A tryptophan on a helix, with glutamates and other aromatic residues around it, marks the site addressed here on a PD-(D/E)XK endonuclease-like domain-containing protein. The binder is a 125-residue nanobody that meets this surface with all three of its binding loops, CDR1, CDR2 and CDR3.

Target sequence: MIETRYNYTELKRRSVEGQRLYTCPDGNAVPSVTTILDKTKPEEKKQALMKWRRSVGEQKAQQIVTEAANRGTRMHKYLEDHINGETLKESVTNPYAQQSLDMAKIVIKEGLKHVDEFWGTEVALYFPEIYAGTTDCVGIHQGEGAILDFKQSNKPKKREWIEDYFLQLAAYAEAHNEVHGTDIRKGVVLMCTKDYQYQEFISEGAEFEMWRTLWWQRVEEYYKKYR

Starting nanobody: EVQLVESGGGLVQPGGSLRLSCAASGFIFNVYEMSWVRQAPGKGLEWVATIGRTGRKKYYVDSVKGRFTISRDNAKKSLYLQMNSLRAEDTAVYYCARNTYSTLGIESVAGIDHRGQGTLVTVSS

Here is the predicted structure of the unmutated complex.
Amino acid sequence: MIETRYNYTELKRRSVEGQRLYTCPDGNAVPSVTTILDKTKPEEKKQALMKWRRSVGEQKAQQIVTEAANRGTRMHKYLEDHINGETLKESVTNPYAQQSLDMAKIVIKEGLKHVDEFWGTEVALYFPEIYAGTTDCVGIHQGEGAILDFKQSNKPKKREWIEDYFLQLAAYAEAHNEVHGTDIRKGVVLMCTKDYQYQEFISEGAEFEMWRTLWWQRVEEYYKKYR
Amino acid sequence: EVQLVESGGGLVQPGGSLRLSCAASGFIFNVYEMSWVRQAPGKGLEWVATIGRTGRKKYYVDSVKGRFTISRDNAKKSLYLQMNSLRAEDTAVYYCARNTYSTLGIESVAGIDHRGQGTLVTVSS
């Protein structure tokens, strides 16, 4: 299923004081995309998260976050296995694994049907000396090169709530273009809720250019603060 | 504060060469694309060349292609313009310039958010 169009090199990852760093092929350690986004998160979004945590209670909030992360990791693994050519099981006995399997099947049916080529899964990408990260998938989506991101969500999302996802897509596209000489200008979020609702969010054209611009603003903000 | 300091201008005969340099400070240099722009006497600003963040991608106005080479050294936070086969119409004040983050202005002066004081290049017999 994967078309080998580019040589994707694994990058070594490590955590330092809770921050993920990557070692690039040239030996430089750089922050991850998600670290840059976390460290430059707008104050109003930090306050909204704290308000939510207070409203549900810290222990309950942590349980919700942990359950969402585990569900997403399982769903990502099923999607990766499928794209790498493995036949997914019809069912599994663990009900949490079954939920993630059902979510992955929905993403395959509703979203991956629009992917014309898969170039890789769990693809390490870097922008020399500045940042790195791992994207879920890269390929051709509806005839255009694209960064693809798989997301689980507890509830349906509105586009204005997921700006960081669009920033991530732009960051990965910029890295892929710099290192591999491509001209990717499209990002796609393939989202399935825990209640099996599918949502797809596409960043392209002028909107993609806006996210690219905003990504570089966040990068500079990060290096001014933490260099 | 953003500072861009050009050097290397001077008087040169047609067909001659000059190398312009720009020292950058006050910002994270390798996060930005960089440009050279120029202003001939009595004229507006003209975009000359732009270079990508790593130095791999280079763009030139048609009138200087094959004669001018833009380059950068991110470790030294420096931008350069090698000018060969100079012509009288290349006479101008040359400015080191920083691009905005947007690619929409990459081949125009509209993408510039800061420039230096300039260095005068005079091409004359």

All structures and binding effects described here are computed, not measured. Residues are numbered sequentially along each chain, not by an antibody scheme. Each design edits the current lead, initially the starting nanobody, and is compared with it.

## Design 1: T54N

In CDR2, T54 rests against the target's F127, P128 and E178 and hydrogen bonds to that glutamate. Can asparagine, another small polar residue, stand in?

T54N ranks far lower and is dropped. No reliable bound arrangement emerges, so its contacts are unknown. Threonine's compact pairing of a methyl and a hydroxyl may suit this partly nonpolar spot in a way an amide cannot.

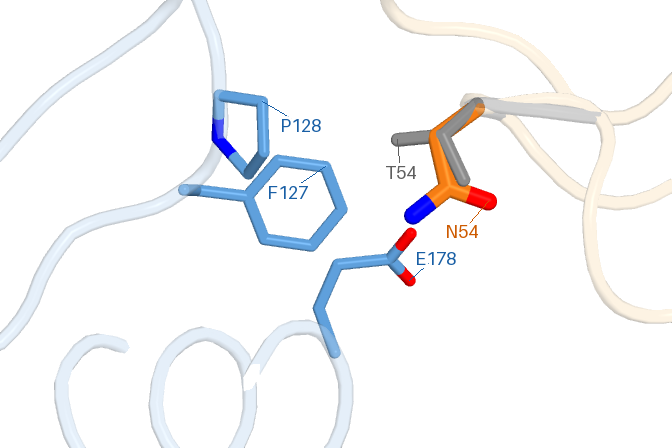
T54N laid onto the earlier design's pose, with the old side chain gray, the new one orange and target residues F127, P128 and E178 blue. These views use one predicted model apiece and draw its polar contacts as dashes; the description keeps to bonds found in a majority of the models.

## Design 2: R53A

The binder's R53 lies against target residues F127 and W216 and forms a salt bridge with E174. What happens when it is cut back to alanine?

The modelled interaction gets much weaker, and the nanobody can no longer be placed with confidence. Alanine has neither arginine's reach nor its charge, so it probably gives up both the packing and the ion pair.

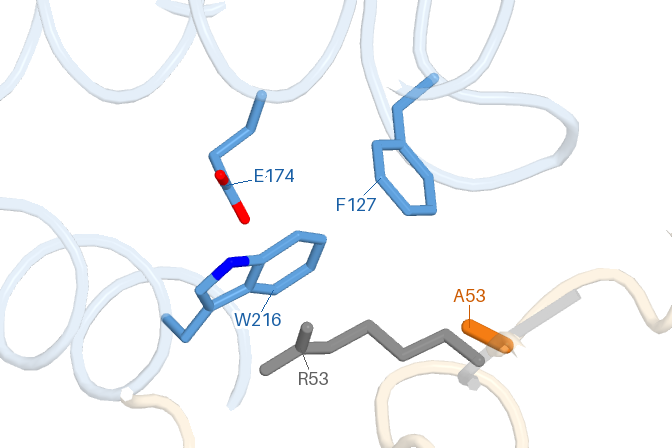
R53A with target residues F127, E174 and W216.

## Design 3: R56K

R56, also in CDR2, donates a hydrogen bond to the backbone of the target's E178. How does lysine compare?

R56K is predicted to be neutral, and the current lead keeps its arginine. Lysine makes the same backbone bond, which suggests that either long, positive donor can serve.

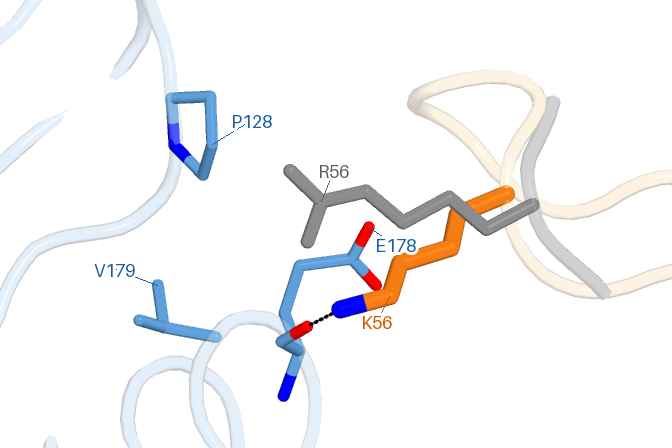
R56K with target residues P128, E178 and V179.

## Design 4: Y32P

In CDR1, Y32 both leans on and hydrogen bonds to the target's E220. What does proline do here?

This edit is predicted to be strongly deleterious. P32 makes no lasting contact with the target, and the binder's I28 and N30 lose their packing against E220 and I130, respectively. Beyond removing the tyrosine's interactions, proline may distort the loop by restricting its backbone.

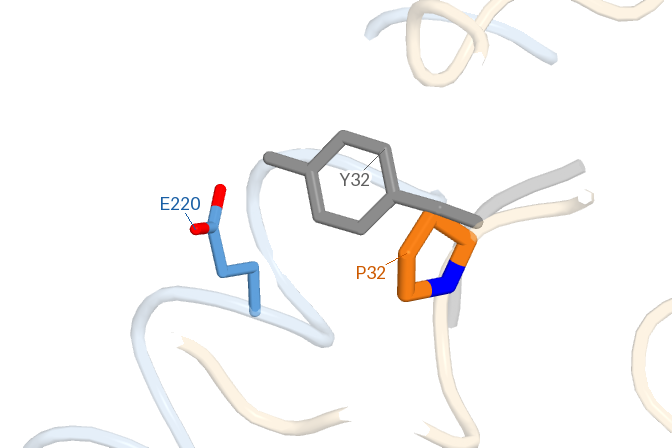
Y32P with target residue E220.

## Design 5: F27Y

The binder's F27 only grazes the target's E220. Does adding a hydroxyl to its ring matter?

The design ranks about level with the current lead and is not carried forward. Y27 brushes E220 just as lightly, so the hydroxyl seems to find nothing useful to do.

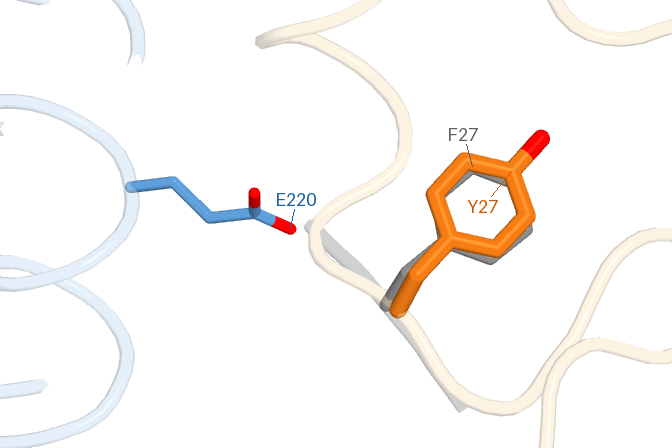
F27Y with target residue E220.

## Design 6: R53I

The binder's R53 combines contact with the target's F127 and W216 rings with a salt bridge to E174. How does a bulky hydrophobic residue, isoleucine, fare in its place?

R53I ranks far lower, so arginine stays. I53 still touches both rings, but the salt bridge is gone, and the binder's N30 slips off the target's I130. Together with R53A, this suggests that packing alone is insufficient and that the charge pairing matters.

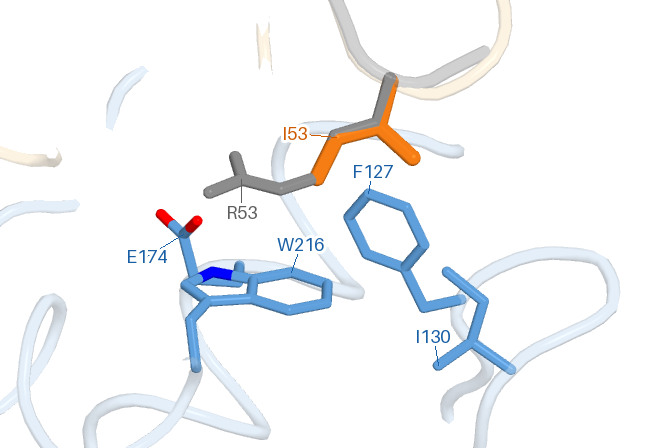
R53I with target residues F127, I130, E174 and W216.

## Design 7: T54R

The binder's T54 sits by the target's F127 and P128, and its hydrogen bond partner, E178, is acidic. What comes of offering that glutamate an arginine?

The edit is predicted to be very harmful. It yields no trustworthy pose from which to read contacts. Since asparagine also ranks far lower, the likely explanation is a snug space that fits threonine's shape, whatever charge a larger residue brings.

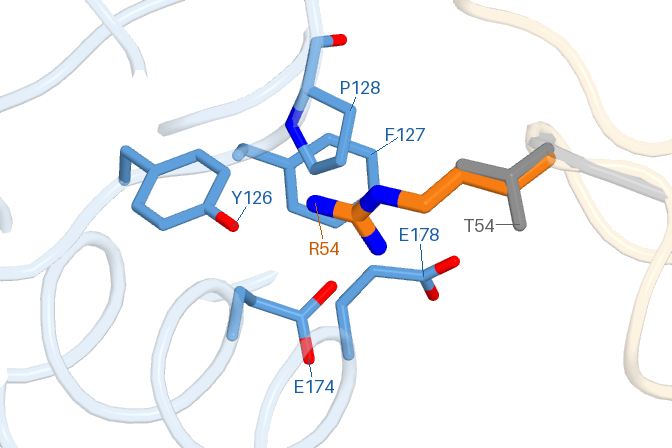
T54R laid onto the earlier design's pose, with target residues Y126, F127, P128, E174 and E178.

## Design 8: Y101S

In CDR3, Y101 lies along T213, W216 and Q217 of the target helix and hydrogen bonds to E220. What is the effect of shrinking it to serine?

Y101S is predicted to be harmless, though with no gain the current lead is unchanged. S101 has no persistent contact with the target. The contacts do not explain why losing so much costs so little.

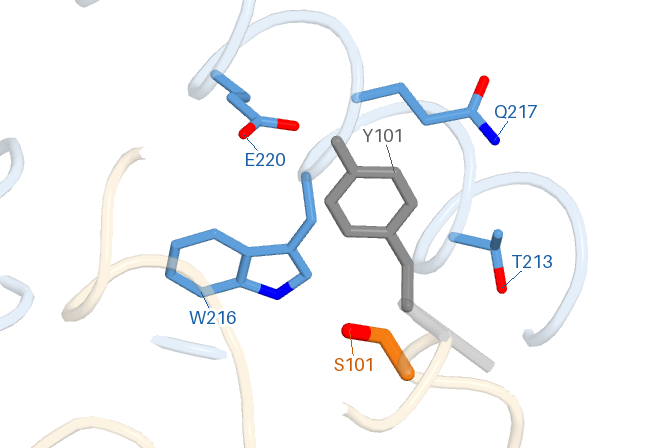
Y101S with target residues T213, W216, Q217 and E220.

## Design 9: Y32E

The binder's Y32 meets the target's E220 through packing and a hydrogen bond. How does the design respond to glutamate at this position?

The modelled interaction becomes far weaker, and tyrosine is retained. E32 puts a negative charge close to E220, while the binder's N30 loses contact with I130 and its Y101 with W216 and Q217. Repulsion plausibly contributes, although the proline result suggests that losing the tyrosine is costly in itself.

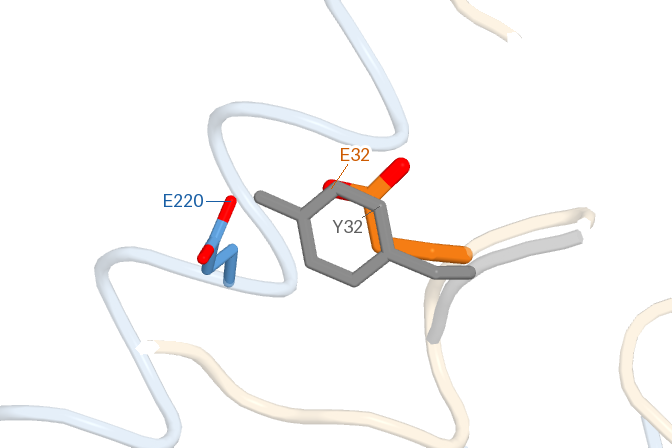
Y32E with target residue E220.

## Design 10: N30K

N30 in CDR1 touches the target's I130. What changes with the longer, positively charged lysine?

N30K ranks higher and becomes the current lead. K30 keeps the I130 contact, adds packing against the target's Y223 and hydrogen bonds to the backbone of E129. Lysine appears to use both of its parts, laying its hydrocarbon stem on nonpolar side chains while its amino group reaches a backbone oxygen.

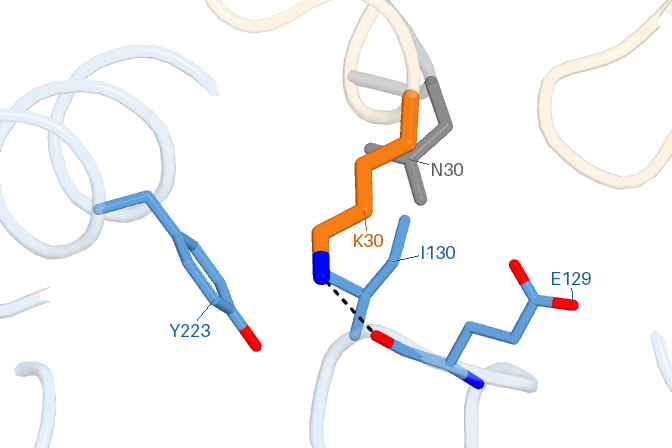
N30K with target residues E129, I130 and Y223.

## Design 11: F27D

With K30 now in place, the binder's F27 still makes only glancing contact with the target's E220. What follows if it becomes aspartate?

F27D is predicted to be deleterious and is set aside. D27 has no stable target contact, and other contacts shift. The binder's I28 loses a backbone hydrogen bond to E220 and its packing against K224, while its V31 trades W216 for V219 and Y223. The binder's R98 also comes near the target's K224, a like charge. Because tyrosine is tolerated, an aromatic ring at position 27 may help hold CDR1 in shape.

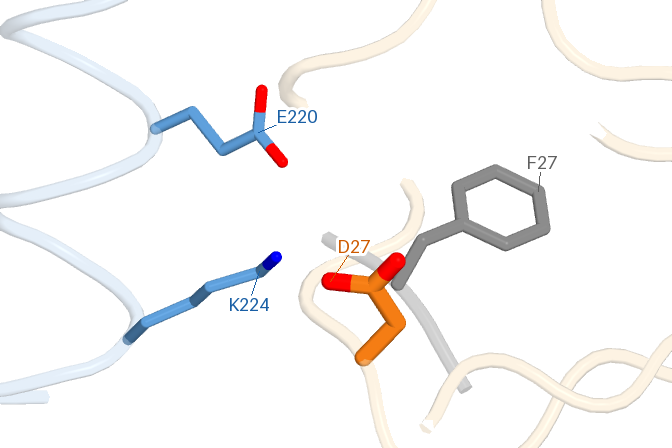
F27D with target residues E220 and K224.

## Design 12: V31L

V31 in CDR1 nestles against the target's I130, W216 and E220. How does leucine, one carbon larger, perform?

The modelled interaction gets stronger, and V31L joins N30K in the current lead. L31 keeps I130 and E220 and touches V219 in place of W216. Elsewhere, the binder's I28 loses its packing and backbone hydrogen bond with E220, and its T103 loses a hydrogen bond to R212. Leucine may fill the nonpolar space by I130 and V219 well enough to outweigh these losses.

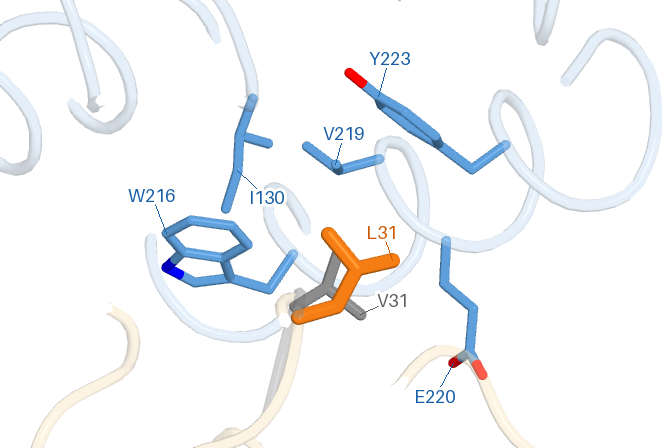
V31L with target residues I130, W216, V219, E220 and Y223.

## Design 13: Y101F

In the current lead, Y101 contacts the target's T213, W216, Q217 and E220, with a hydrogen bond to E220. What happens if the ring stays and only the hydroxyl goes?

The edit is predicted to be beneficial and is carried forward. F101 lies against the same residues without the hydrogen bond. Perhaps that bond does not repay the cost of stripping water from the hydroxyl and the glutamate. This would also fit the neutral serine result, if tyrosine's favorable ring and costly hydroxyl roughly cancel.

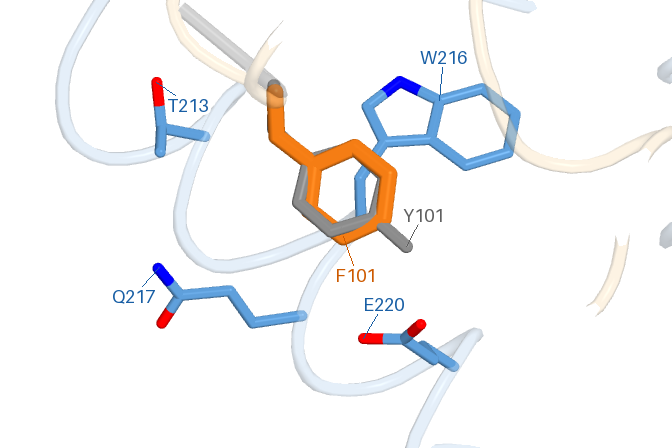
Y101F with target residues T213, W216, Q217 and E220.

## Design 14: K57S

K57 in CDR2 just skims the target's N177 and T182. Does a short, uncharged serine make a difference?

The modelled interaction is essentially unchanged, and the current lead keeps lysine. S57 has no consistent contact with the target, which suggests that the lysine's light touch contributes little.

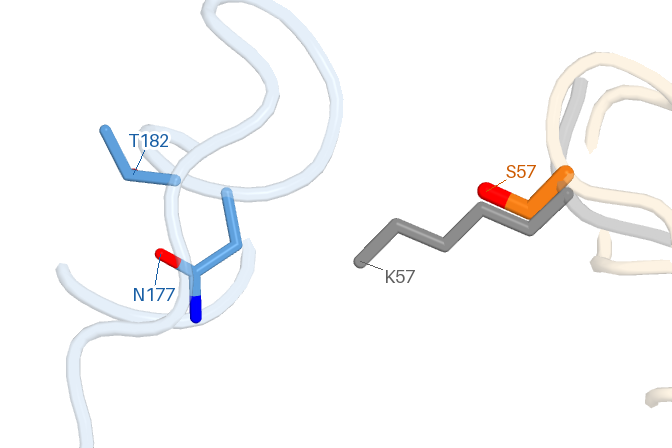
K57S with target residues N177 and T182.

## Design 15: I28F

I28 in CDR1 rests on the target's Y223 and K224. How does the larger, aromatic phenylalanine compare?

I28F ranks about the same and is not adopted. F28 touches the same partners, and the binder's L31 gains contact with Y223. Either hydrophobic side chain seems able to cover this patch, with no evident reward for extra bulk.

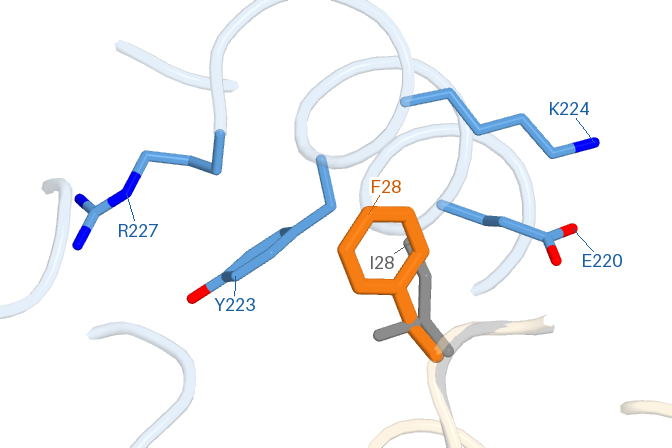
I28F with target residues E220, Y223, K224 and R227.

## What the target asks of a binder

The best design overall carries N30K, V31L and Y101F, and it ranks far higher than the starting nanobody.

Its sequence: EVQLVESGGGLVQPGGSLRLSCAASGFIFKLYEMSWVRQAPGKGLEWVATIGRTGRKKYYVDSVKGRFTISRDNAKKSLYLQMNSLRAEDTAVYYCARNTFSTLGIESVAGIDHRGQGTLVTVSS

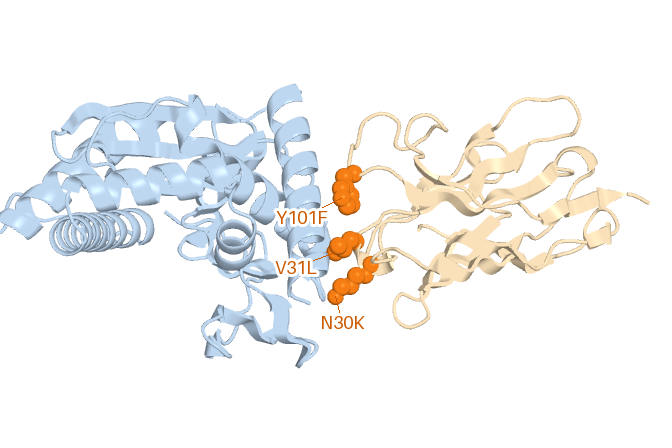
The whole final complex, with the target pale blue, the binder pale orange and the side chains that differ from the start as orange spheres.

In CDR2, the predictions favor arginine at 53, which spans the target's F127 and W216 and pairs with E174, and compact threonine at 54 beside E178. In CDR1, they favor tyrosine at 32 against the target's E220, lysine at 30 reaching the E129 backbone, and leucine at 31 against I130 and V219. In CDR3, phenylalanine at 101 is preferred along the W216 helix. The binder's T103 contacts E209 and R212, but no edit tests it.

There is predicted latitude at binder positions 56 (arginine or lysine), 57 (lysine or serine), 28 (isoleucine or phenylalanine) and 27 (phenylalanine or tyrosine). The predictions argue against uncharged replacements at 53, larger side chains at 54, proline at 32, and acidic residues at 27 or 32 near the target's E220.